The target is a DUF1878 domain-containing protein from an unclassified Exiguobacterium.

Target sequence: MQKELELLKYQITLLKQMVNIDEMPFNDFLIDHDISKEQHKWIIDVMKILNYRFSYVKDSTDDYYNSVTDQFLEDYQFTGIDFNQFFEIKLPTFKEFDAVISKNLPADMENLYILTVMKNQKMFKELCTHLIDDSKN

Starting antibody Fv, numbered sequentially along each chain: VH: EVKLLESGGGLVQPGGSQKLSCAASGFTIYKQPMSWVRQAPGKGLEWIGEIFSRSGKTNYTPSLKDKFIISRDNAKNTLYLQMSKVRSEDTALYYCARLRWLENQYWGQGTTLTVSS VL: DIVMTQAAFSNPVTLGTSASISCRSSKSLQELDVAGDLYWYLQKPGQSPQLLIYDLYVRASGVPDRFSSSGSGTDFTLRISRVEAEDVGVYYCAQRYRALFTFGGGTKLEIK

Co-folded model of the target and the binder:
């Protein structure tokens, strides 16, 4: 068990040397911070909700947002988090992002860095730019 | 166990109307986005539309908008597809599907509608 | 409307080798405010479709790691390493943009 884990860590190090990490900074972040599959899914799902909210504020042309928030709530109601303000139809803030995403991540995670590496990998680019800018207020 | 069972297919004359049903078990359709997808013989999948969770609002592929009406009966846990003015190109296998935004998607086995020429 | 374009057939492959299936969208999925809404499905002969990939790159539960997805902008690829006989069927890409869901035309995987 411990020998197998050490071998896997070594093999991961070798694989990282074989790829262009500069093109995949979010994946590099996930590896370097030992982010689990469940934590990875949490990061993506939080960003997807905020991105739908961000898009709806800019262009409210249908009611699809409520269907997405219903599905998100069903998946995450077990956490006990109060999502009422998180779903409000206004520009998301960094403070909201930081408070919510932290609930299922390691306690000392620097969440602004998550936005930076996602933006650099062209994930949720407009949303990440907005939240990074908002964090300076 | 999640199950979706379509019914109401069969032979229909051109210009007629038909209503397909999809009985759901293992979950509450009121709380889920529910879709209809069709597949003409030897052809690919074509999404018809969906009914949103809770609100009951619907959205359709634009070219199919005036031909189909999606509805549900929450008490019977049943999804419906109403068709009008059917044509030979509406001959297809009709699937009921739960197409959630992530995984945990389910498809029925489909019901065949045949529009006689 | 968004159009998802796939070739009707893949190049036939030998069991145990790799296959690639291409998908092209008429609109960029990754630069819209609704990122990660690309899906891949497999429809085996005589069966209903099954989800392989969601969010562009995430394998659904129970899907073998020999399936992977990549791409950006309008061009996406499903790669199947070490093709097995059970992989035979039609592969569909699909895009969700807000309330609209659109399937590609499907690509039939053939074994030599």
């Amino acid at each position: 068990m411990q020998k197998e884990l050490e071998l896997l860590k070594y093999q991961i190090t070798l694989l990282k040397q074989m790829v262009n990490i500069d093109e995949m900074p979010f994946n590099d972040f996930l590896i370097d911070h030992d982010i689990s599959k469940e934590q990875h899914k949490w990061i993506i799902d939080v960003m997807k909700i905020l991105n739908y909210r961000f898009s709806y504020v800019k262009d409210s042309t249908d009611d699809y947002y409520n269907s997405v928030t219903d599905q998100f709530l069903e998946d995450y109601q077990f956490t006990g988090i109060d999502f009422n303000q998180f779903f409000e139809i206004k520009l998301p803030t960094f403070k909201e992002f930081d408070a919510v995403i932290s609930k299922n991540l390691p306690a000392d995670m620097e969440n602004l860095y998550i936005l930076t590496v996602m933006k650099n990998q062209k994930m949720f680019k407009e949303l990440c730019t907005h939240l990074i800018d908002d964090s300076k207020n | 166990e999640v199950k979706l069972l379509e019914s109401g297919g069969g032979l229909v004359q051109p210009g007629g109307s038909q209503k397909l049903s999809c009985a759901a078990s293992g979950f509450t359709i009121y709380k889920q986005p529910m879709s209809w997808v069709r597949q003409a013989p030897g052809k690919g999948l074509e999404w018809i539309g969906e009914i949103f969770s809770r609100s009951g609002k619907t959205n359709y592929t634009p070219s199919l908008k005036d031909k189909f009406i999606i509805s549900r009966d929450n008490a019977k846990n049943t999804l419906y597809l109403q068709m009008s003015k059917v044509r030979s190109e509406d001959t297809a296998l009709y699937y009921c599907a739960r197409l959630r935004w992530l995984e945990n998607q389910y498809w029925g086995q489909g019901t065949t509608l045949t529009v006689s020429s | 409307d968004i159009v998802m374009t796939q070739a009707a057939f893949s190049n036939p492959v030998t069991l145990g080798t790799s296959a690639s299936i291409s998908c092209r969208s008429s609109k960029s999925l990754q630069e819209l405010d609704v990122a990660g809404d690309l899906y891949w499905y497999l429809q085996k002969p005589g069966q209903s479709p099954q989800l392989l990939i969601y969010d562009l790159y995430v394998r659904a539960s129970g899907v073998p790691d020999r399936f992977s997805s990549s791409g950006s902008g309008t061009d996406f690829t499903l790669r199947i390493s070490r093709v097995e006989a059970e992989d035979v069927g039609v592969y569909y890409c699909a895009q969700r943009y807000r309330a609209l869901f659109t399937f590609g035309g499907g690509t039939k995987l053939e074994i030599k």

All structures here are computer models, and effects on binding are predicted from them, not measured.

What happens when heavy-chain Arg100→Tyr is paired with light-chain Leu32→Thr? Arg100 lies against target Gln71 and forms salt bridges with Glu74 and Asp75, while Leu32 has no steady contact. Predicted binding is far weaker. The variant cannot be placed reliably on the target, so the loss of charge pairing is only a plausible cause.

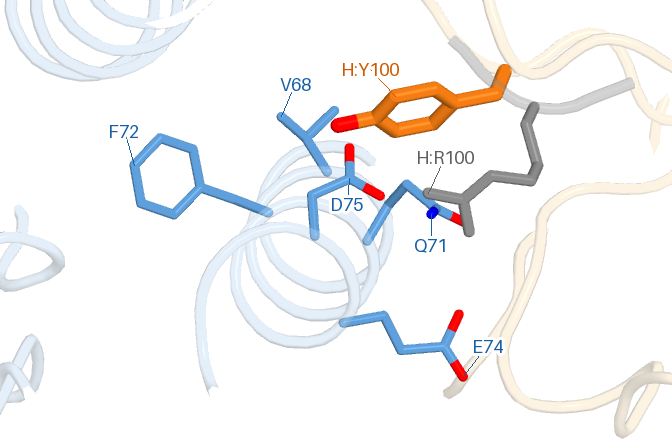
Heavy-chain Arg100→Tyr, with the old side chain gray, the new one orange, and target Gln71, Glu74 and Asp75 among the blue residues. Only one of the repeated predictions is pictured each time, with dashes for its possible hydrogen bonds; the discussion ignores those that don't recur across predictions.

How does light-chain Val34→Trp fare? The valine only grazes target Asn51 and Ser55. The ranking hardly moves, and the substitution is not kept. Tryptophan merely brushes Asn51, apparently finding little use for its larger surface.

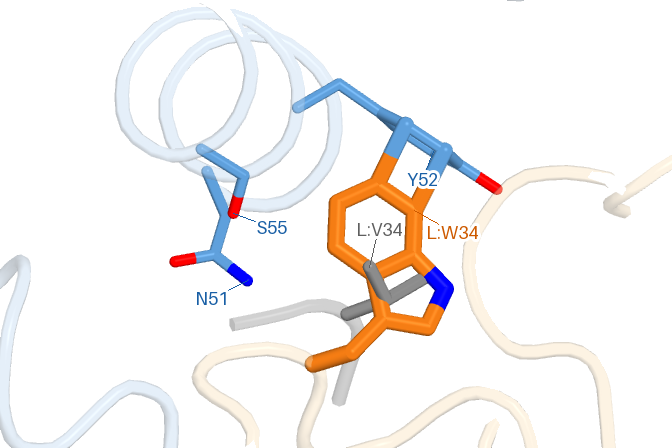
Light-chain Val34→Trp beside target Asn51, Tyr52 and Ser55.

What does heavy-chain Phe52→Asn do? The phenylalanine rests on target Asp63 and Tyr64. This variant comes out ahead in the prediction and becomes the parent sequence. Asn52 hydrogen-bonds to target Ser67 and to the side chain and backbone of Asp63, and heavy-chain Ser53 also bonds to Ser67. A small amide seems to suit this polar patch better than a hydrophobic ring.

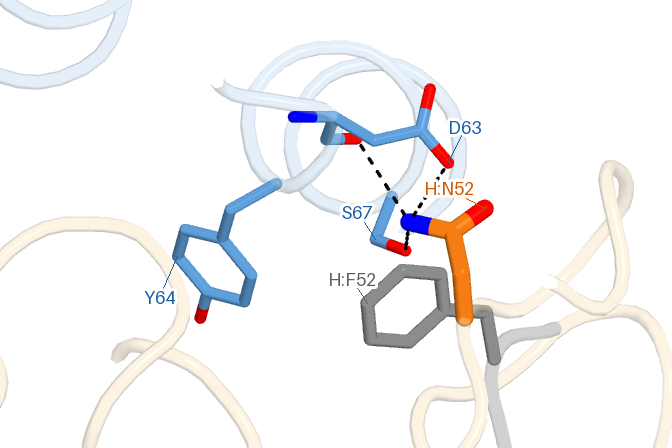
Heavy-chain Phe52→Asn with target Asp63, Tyr64 and Ser67.

What follows from light-chain Arg98→His? The arginine forms a salt bridge with target Asp59 and also touches Asp62. The variant ranks far worse. Histidine sits against target Tyr56 instead; shorter and mostly uncharged, it probably cannot serve this acidic loop.

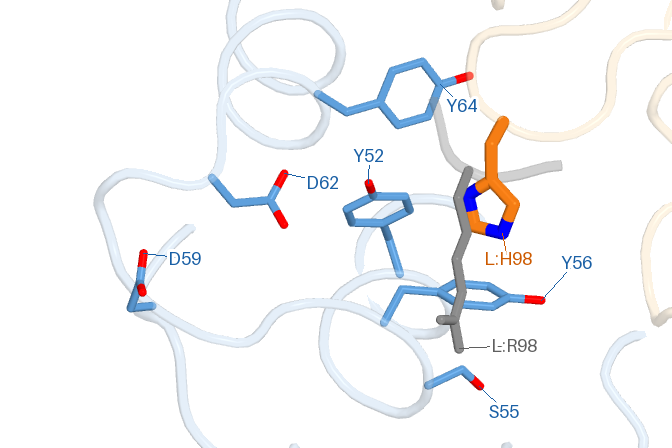
Light-chain Arg98→His near target Tyr56, Asp59 and Asp62.

How do heavy-chain Asn52→Ser and Leu102→Tyr work together? Asn52 bonds to target Asp63 and Ser67, and Leu102 touches target Asp45. The pair is predicted to weaken binding greatly. Tyr102 reaches target Asp45, Lys48 and Gln71, but Ser52 scarcely meets Ser67, and heavy-chain Trp101 loses contact with target Lys48. Missing hydrogen bonds, crowding by the new ring, or both could be responsible.

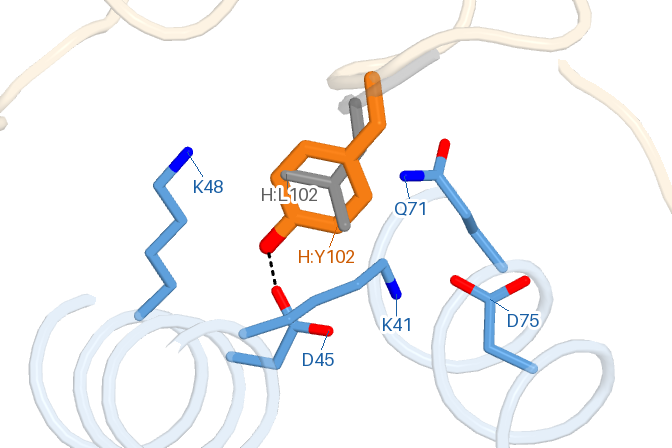
Heavy-chain Leu102→Tyr among target Asp45, Lys48 and Gln71.

What about heavy-chain Glu103→Lys with light-chain Asp55→Tyr? Glu103 has no stable target partner, whereas Asp55 pairs with target Lys48 while lying near the like-charged Asp45. This variant falls far behind in the prediction. No dependable model of the complex shows why, though tyrosine cannot preserve the salt bridge.

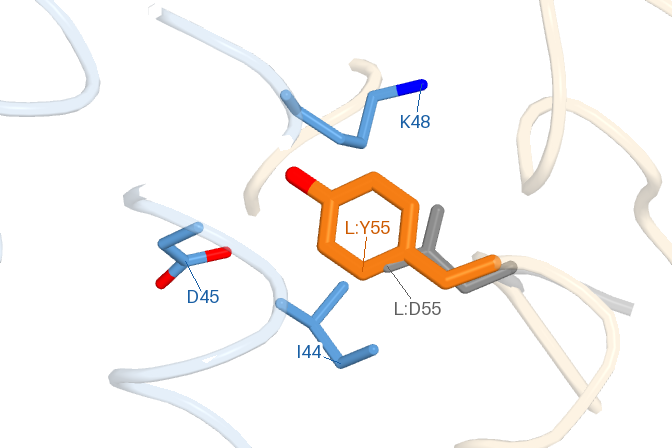
Light-chain Asp55→Tyr beside target Ile44, Asp45 and Lys48.

Where does heavy-chain Leu99→Met plus light-chain Arg98→Val rank? Leu99 skims target Tyr64, and Arg98 pairs with target Asp59. The variant ranks far worse. Its binding geometry is uncertain, but the earlier histidine result makes removal of the arginine the likelier cause.

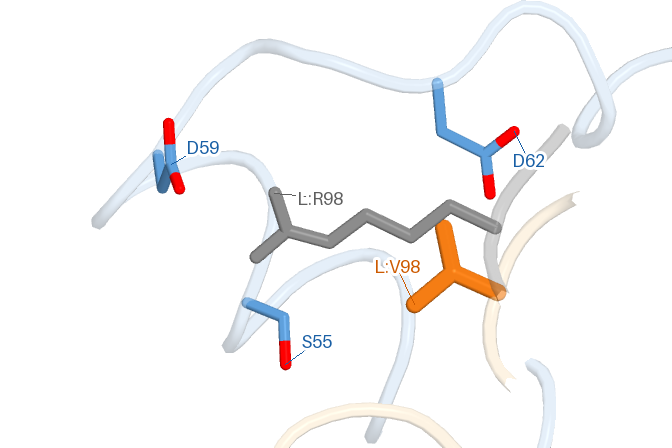
Light-chain Arg98→Val with target Ser55, Asp59 and Asp62.

What is the effect of heavy-chain Asn52→Glu with light-chain Asp37→Asn? Asn52 bonds to target Asp63 and Ser67; Asp37 makes a salt bridge to target Lys48 and a hydrogen bond to Tyr52. Predicted binding is much weaker. Glu52 touches target Tyr64 but brings negative charge close to Asp63, and Asn37 barely reaches Lys48. Repulsion and the lost salt bridge may both contribute.

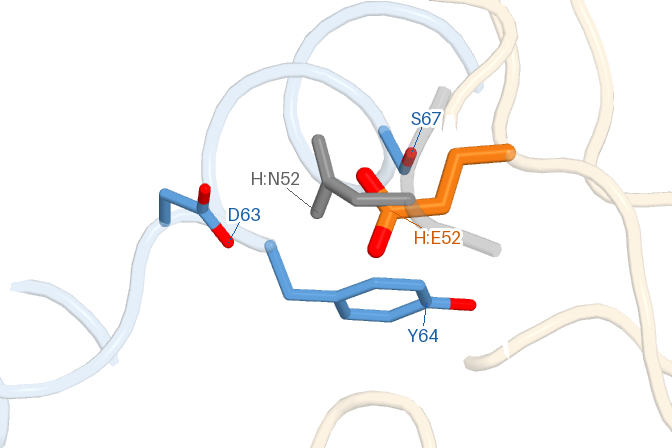
Heavy-chain Asn52→Glu near target Asp63, Tyr64 and Ser67.

How does the design respond to light-chain Asp33→Lys and Ala99→Tyr? In the parent sequence, Asp33 sits near the like-charged target Glu126, and Ala99 lightly touches target Asp62 and Tyr64. The combination is predicted to be highly damaging. Lys33 meets target Tyr56, and Tyr99 bonds to the backbone of target Asp63 and Tyr64. However, the antibody shifts, and heavy-chain Gln32, Asn52 and Ser53 lose hydrogen bonds, which may outweigh the local gains.

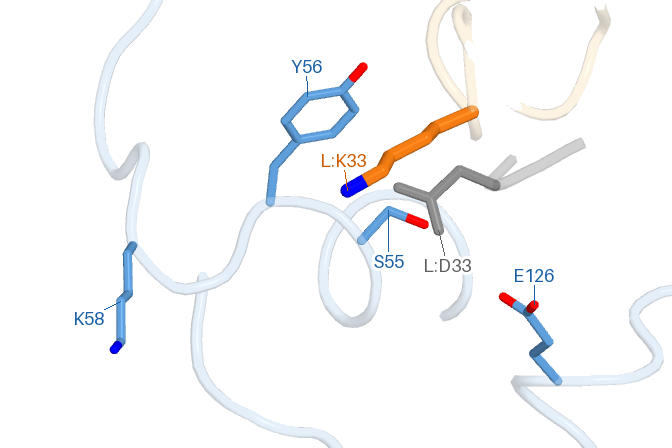
Light-chain Asp33→Lys with target Ser55, Tyr56, Lys58 and Glu126.

What comes of heavy-chain Ser55→Asp with light-chain Val58→Phe? The serine hydrogen-bonds to target Asp63, and the valine makes no lasting contact. Predicted binding is stronger, and both substitutions enter the parent sequence. Phe58 lies against target His40, Lys41 and Ile44. The new aspartate has no steady partner, but heavy-chain Lys57 gains a salt bridge to target Asp63, while heavy-chain Asn52 and Ser53 lose their bonds to Ser67. Covering more helix surface with a ring plausibly helps, although neither substitution is tested alone.

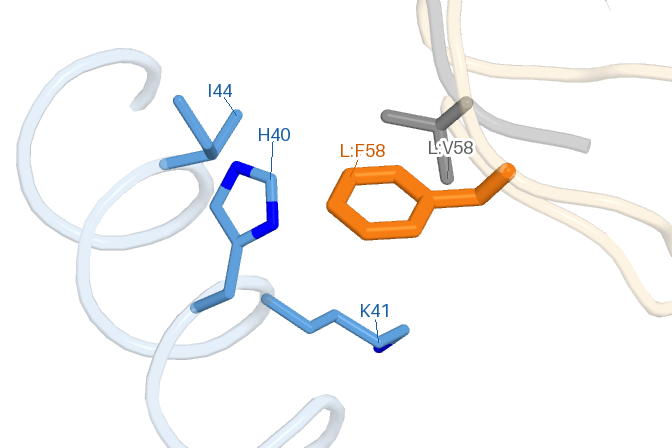
Light-chain Val58→Phe beside target His40, Lys41 and Ile44.

How do heavy-chain Arg100→Phe and light-chain Gly36→Ser compare with this parent sequence? Arg100 bonds to the backbone of target Gln71 and pairs with Glu74 and Asp75; Gly36 just reaches target Lys48. The variant comes out behind in the prediction. Phe100 still touches Gln71 but offers no charge, and Ser36 only brushes target Ile44 and Lys48. The missing salt bridges probably matter, as may the loss of heavy-chain Trp101's hold on Gln71.

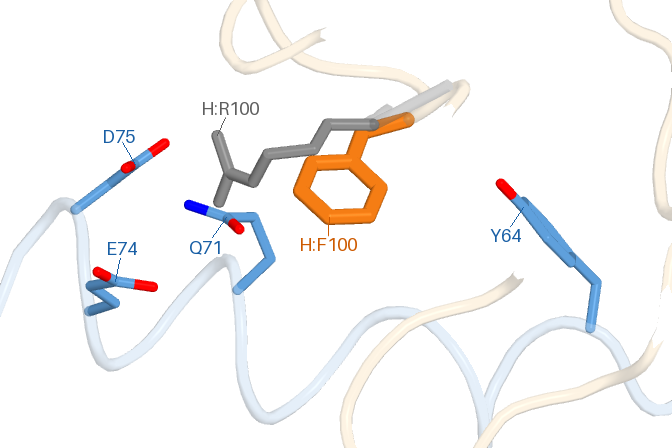
Heavy-chain Arg100→Phe with target Tyr64, Gln71, Glu74 and Asp75.

What happens with heavy-chain Leu102→Ser and light-chain Gly36→Tyr? Leu102 rests against target Asp45, and Gly36 has only its faint contact with Lys48. The pair is predicted to be advantageous and is carried forward. Ser102 hydrogen-bonds to target Asp75. Tyr36 nestles among target Ile44, Lys48, Met123 and Phe124, and its backbone bonds to Lys48. Either could help: serine suits acidic surroundings, and tyrosine covers a largely hydrophobic surface.

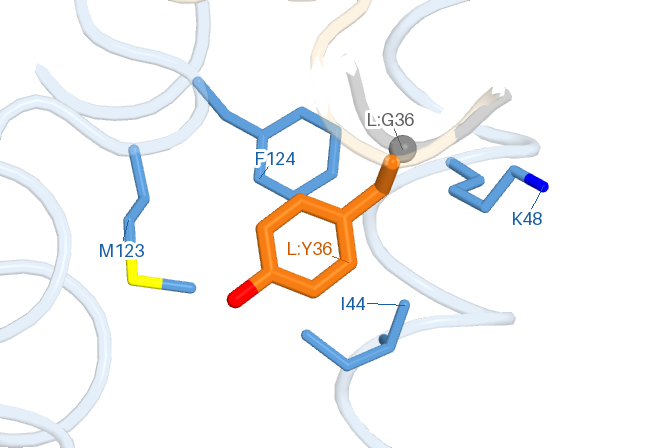
Light-chain Gly36→Tyr among target Ile44, Lys48, Met123 and Phe124.

What do heavy-chain Pro33→Lys and Arg100→Asn do together? Both original residues touch target Gln71, and Arg100 also pairs with Glu74 and Asp75. The variant ranks far worse. Lys33 bonds to target Ser67 and Asn100 to Gln71, but the salt bridges disappear, as do bonds from heavy-chain Trp101 and Ser102 to Asp75. The new hydrogen bonds apparently cannot replace that network.

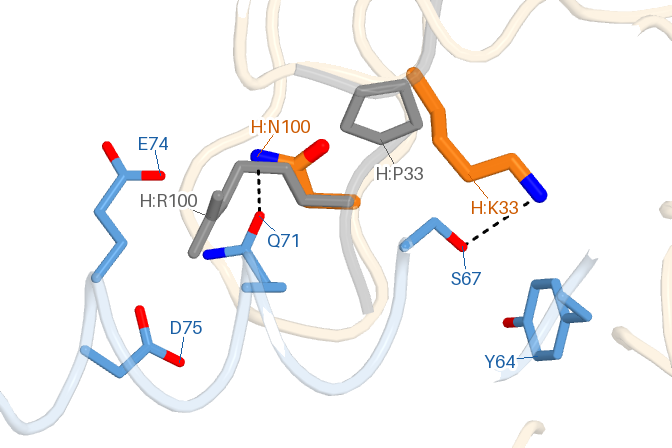
Heavy-chain Pro33→Lys and Arg100→Asn near target Ser67, Gln71, Glu74 and Asp75.

How does heavy-chain Ser102→Tyr fare alongside light-chain Asp55→Trp? Ser102 bonds to target Asp75, and Asp55 pairs with target Lys48. These substitutions are predicted to weaken binding sharply. Both rings find contacts, Tyr102 including a hydrogen bond to target Asp45, and Trp55 against Ile44, Asp45 and Lys48. Yet the original polar links vanish, and heavy-chain Trp101 loses contact with target Asp45 and Phe72, suggesting that the bulk disturbs an existing fit.

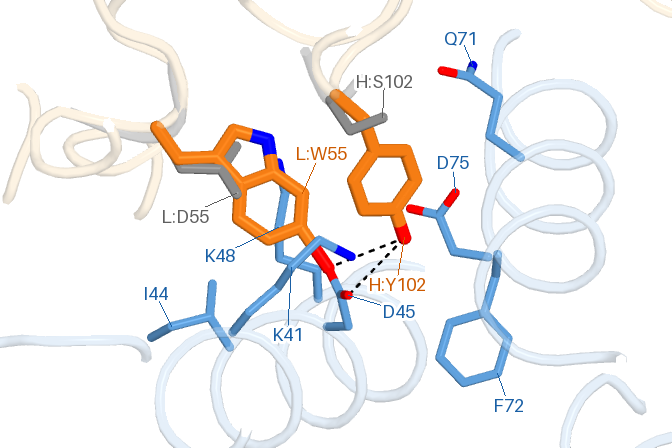
Heavy-chain Ser102→Tyr and light-chain Asp55→Trp with target Ile44, Asp45, Lys48, Phe72 and Asp75.

What does heavy-chain Pro33→Leu change? The proline sits against target Gln71. The substitution is predicted to be tolerated, with no clear gain, so the parent sequence stays. Leucine touches target Tyr64 and Ser67, and heavy-chain Asn59 gains a bond to target Asp63. Heavy-chain Ser102 and light-chain Arg96 lose hydrogen bonds, so the effects may cancel.

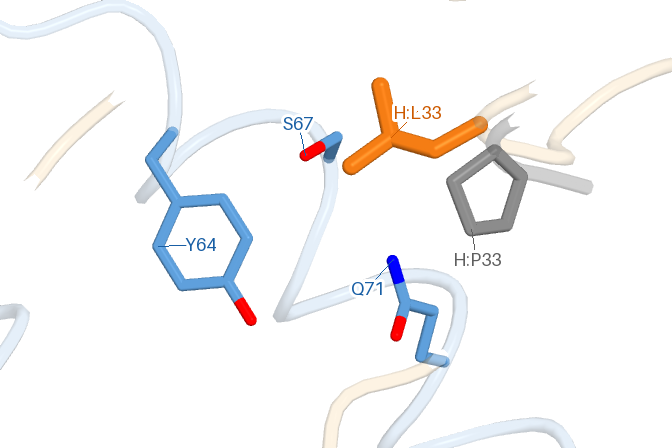
Heavy-chain Pro33→Leu beside target Tyr64, Ser67 and Gln71.

Where does heavy-chain Arg54→Tyr rank? The arginine forms a salt bridge with target Asp70. Predicted binding is about the same, and arginine is retained. Tyrosine leans on Asp70, suggesting that packing can stand in for this particular charge pair.

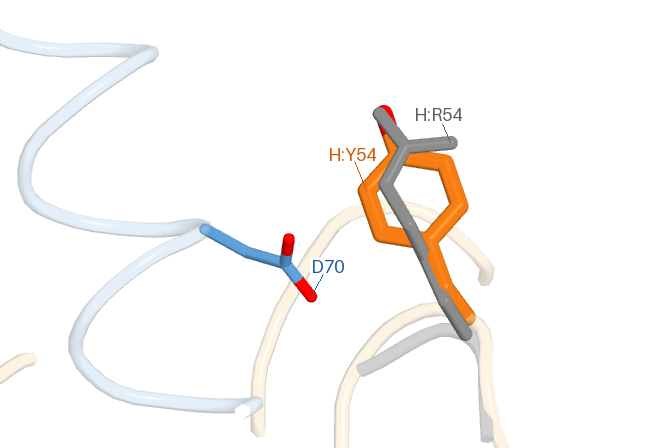
Heavy-chain Arg54→Tyr with target Asp70.

The best design carries heavy-chain Phe52→Asn, Ser55→Asp and Leu102→Ser with light-chain Gly36→Tyr and Val58→Phe. It ranks far better than the start, and its interface is modelled with confidence.

Its sequence is: VH: EVKLLESGGGLVQPGGSQKLSCAASGFTIYKQPMSWVRQAPGKGLEWIGEINSRDGKTNYTPSLKDKFIISRDNAKNTLYLQMSKVRSEDTALYYCARLRWSENQYWGQGTTLTVSS VL: DIVMTQAAFSNPVTLGTSASISCRSSKSLQELDVAYDLYWYLQKPGQSPQLLIYDLYFRASGVPDRFSSSGSGTDFTLRISRVEAEDVGVYYCAQRYRALFTFGGGTKLEIK

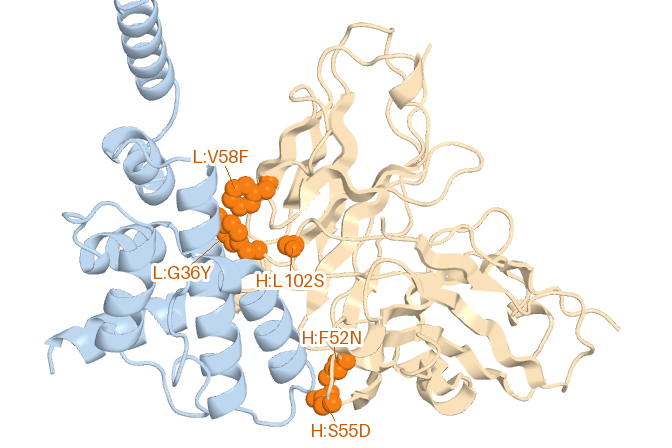
The final complex, with the target pale blue, the binder pale orange and side chains that differ from the start as orange spheres.

Against this target, the predictions favor matched charges: arginine at heavy-chain 100 for target Glu74 and Asp75, arginine at light-chain 98 for target Asp59, and aspartates at light-chain 37 and 55 for target Lys48. Of these, only Arg98 is tested by a lone substitution. Heavy-chain Trp101, never varied, supplies a broad aromatic contact with target Lys48, Val68, Gln71 and Phe72.

Around that core, the predictions favor small polar residues, asparagine at heavy-chain 52 and serine at 102, and aromatic rings at light-chain 36 and 58 near target Ile44, though the last three are supported only in paired substitutions. Light-chain 34 and heavy-chain 33 and 54 each tolerate an alternative. The changes to avoid, judging by the models, are removing the core salt bridges, placing an acid at heavy-chain 52 beside target Asp63, and putting bulky rings at heavy-chain 102 or light-chain 55, even where they add contacts of their own.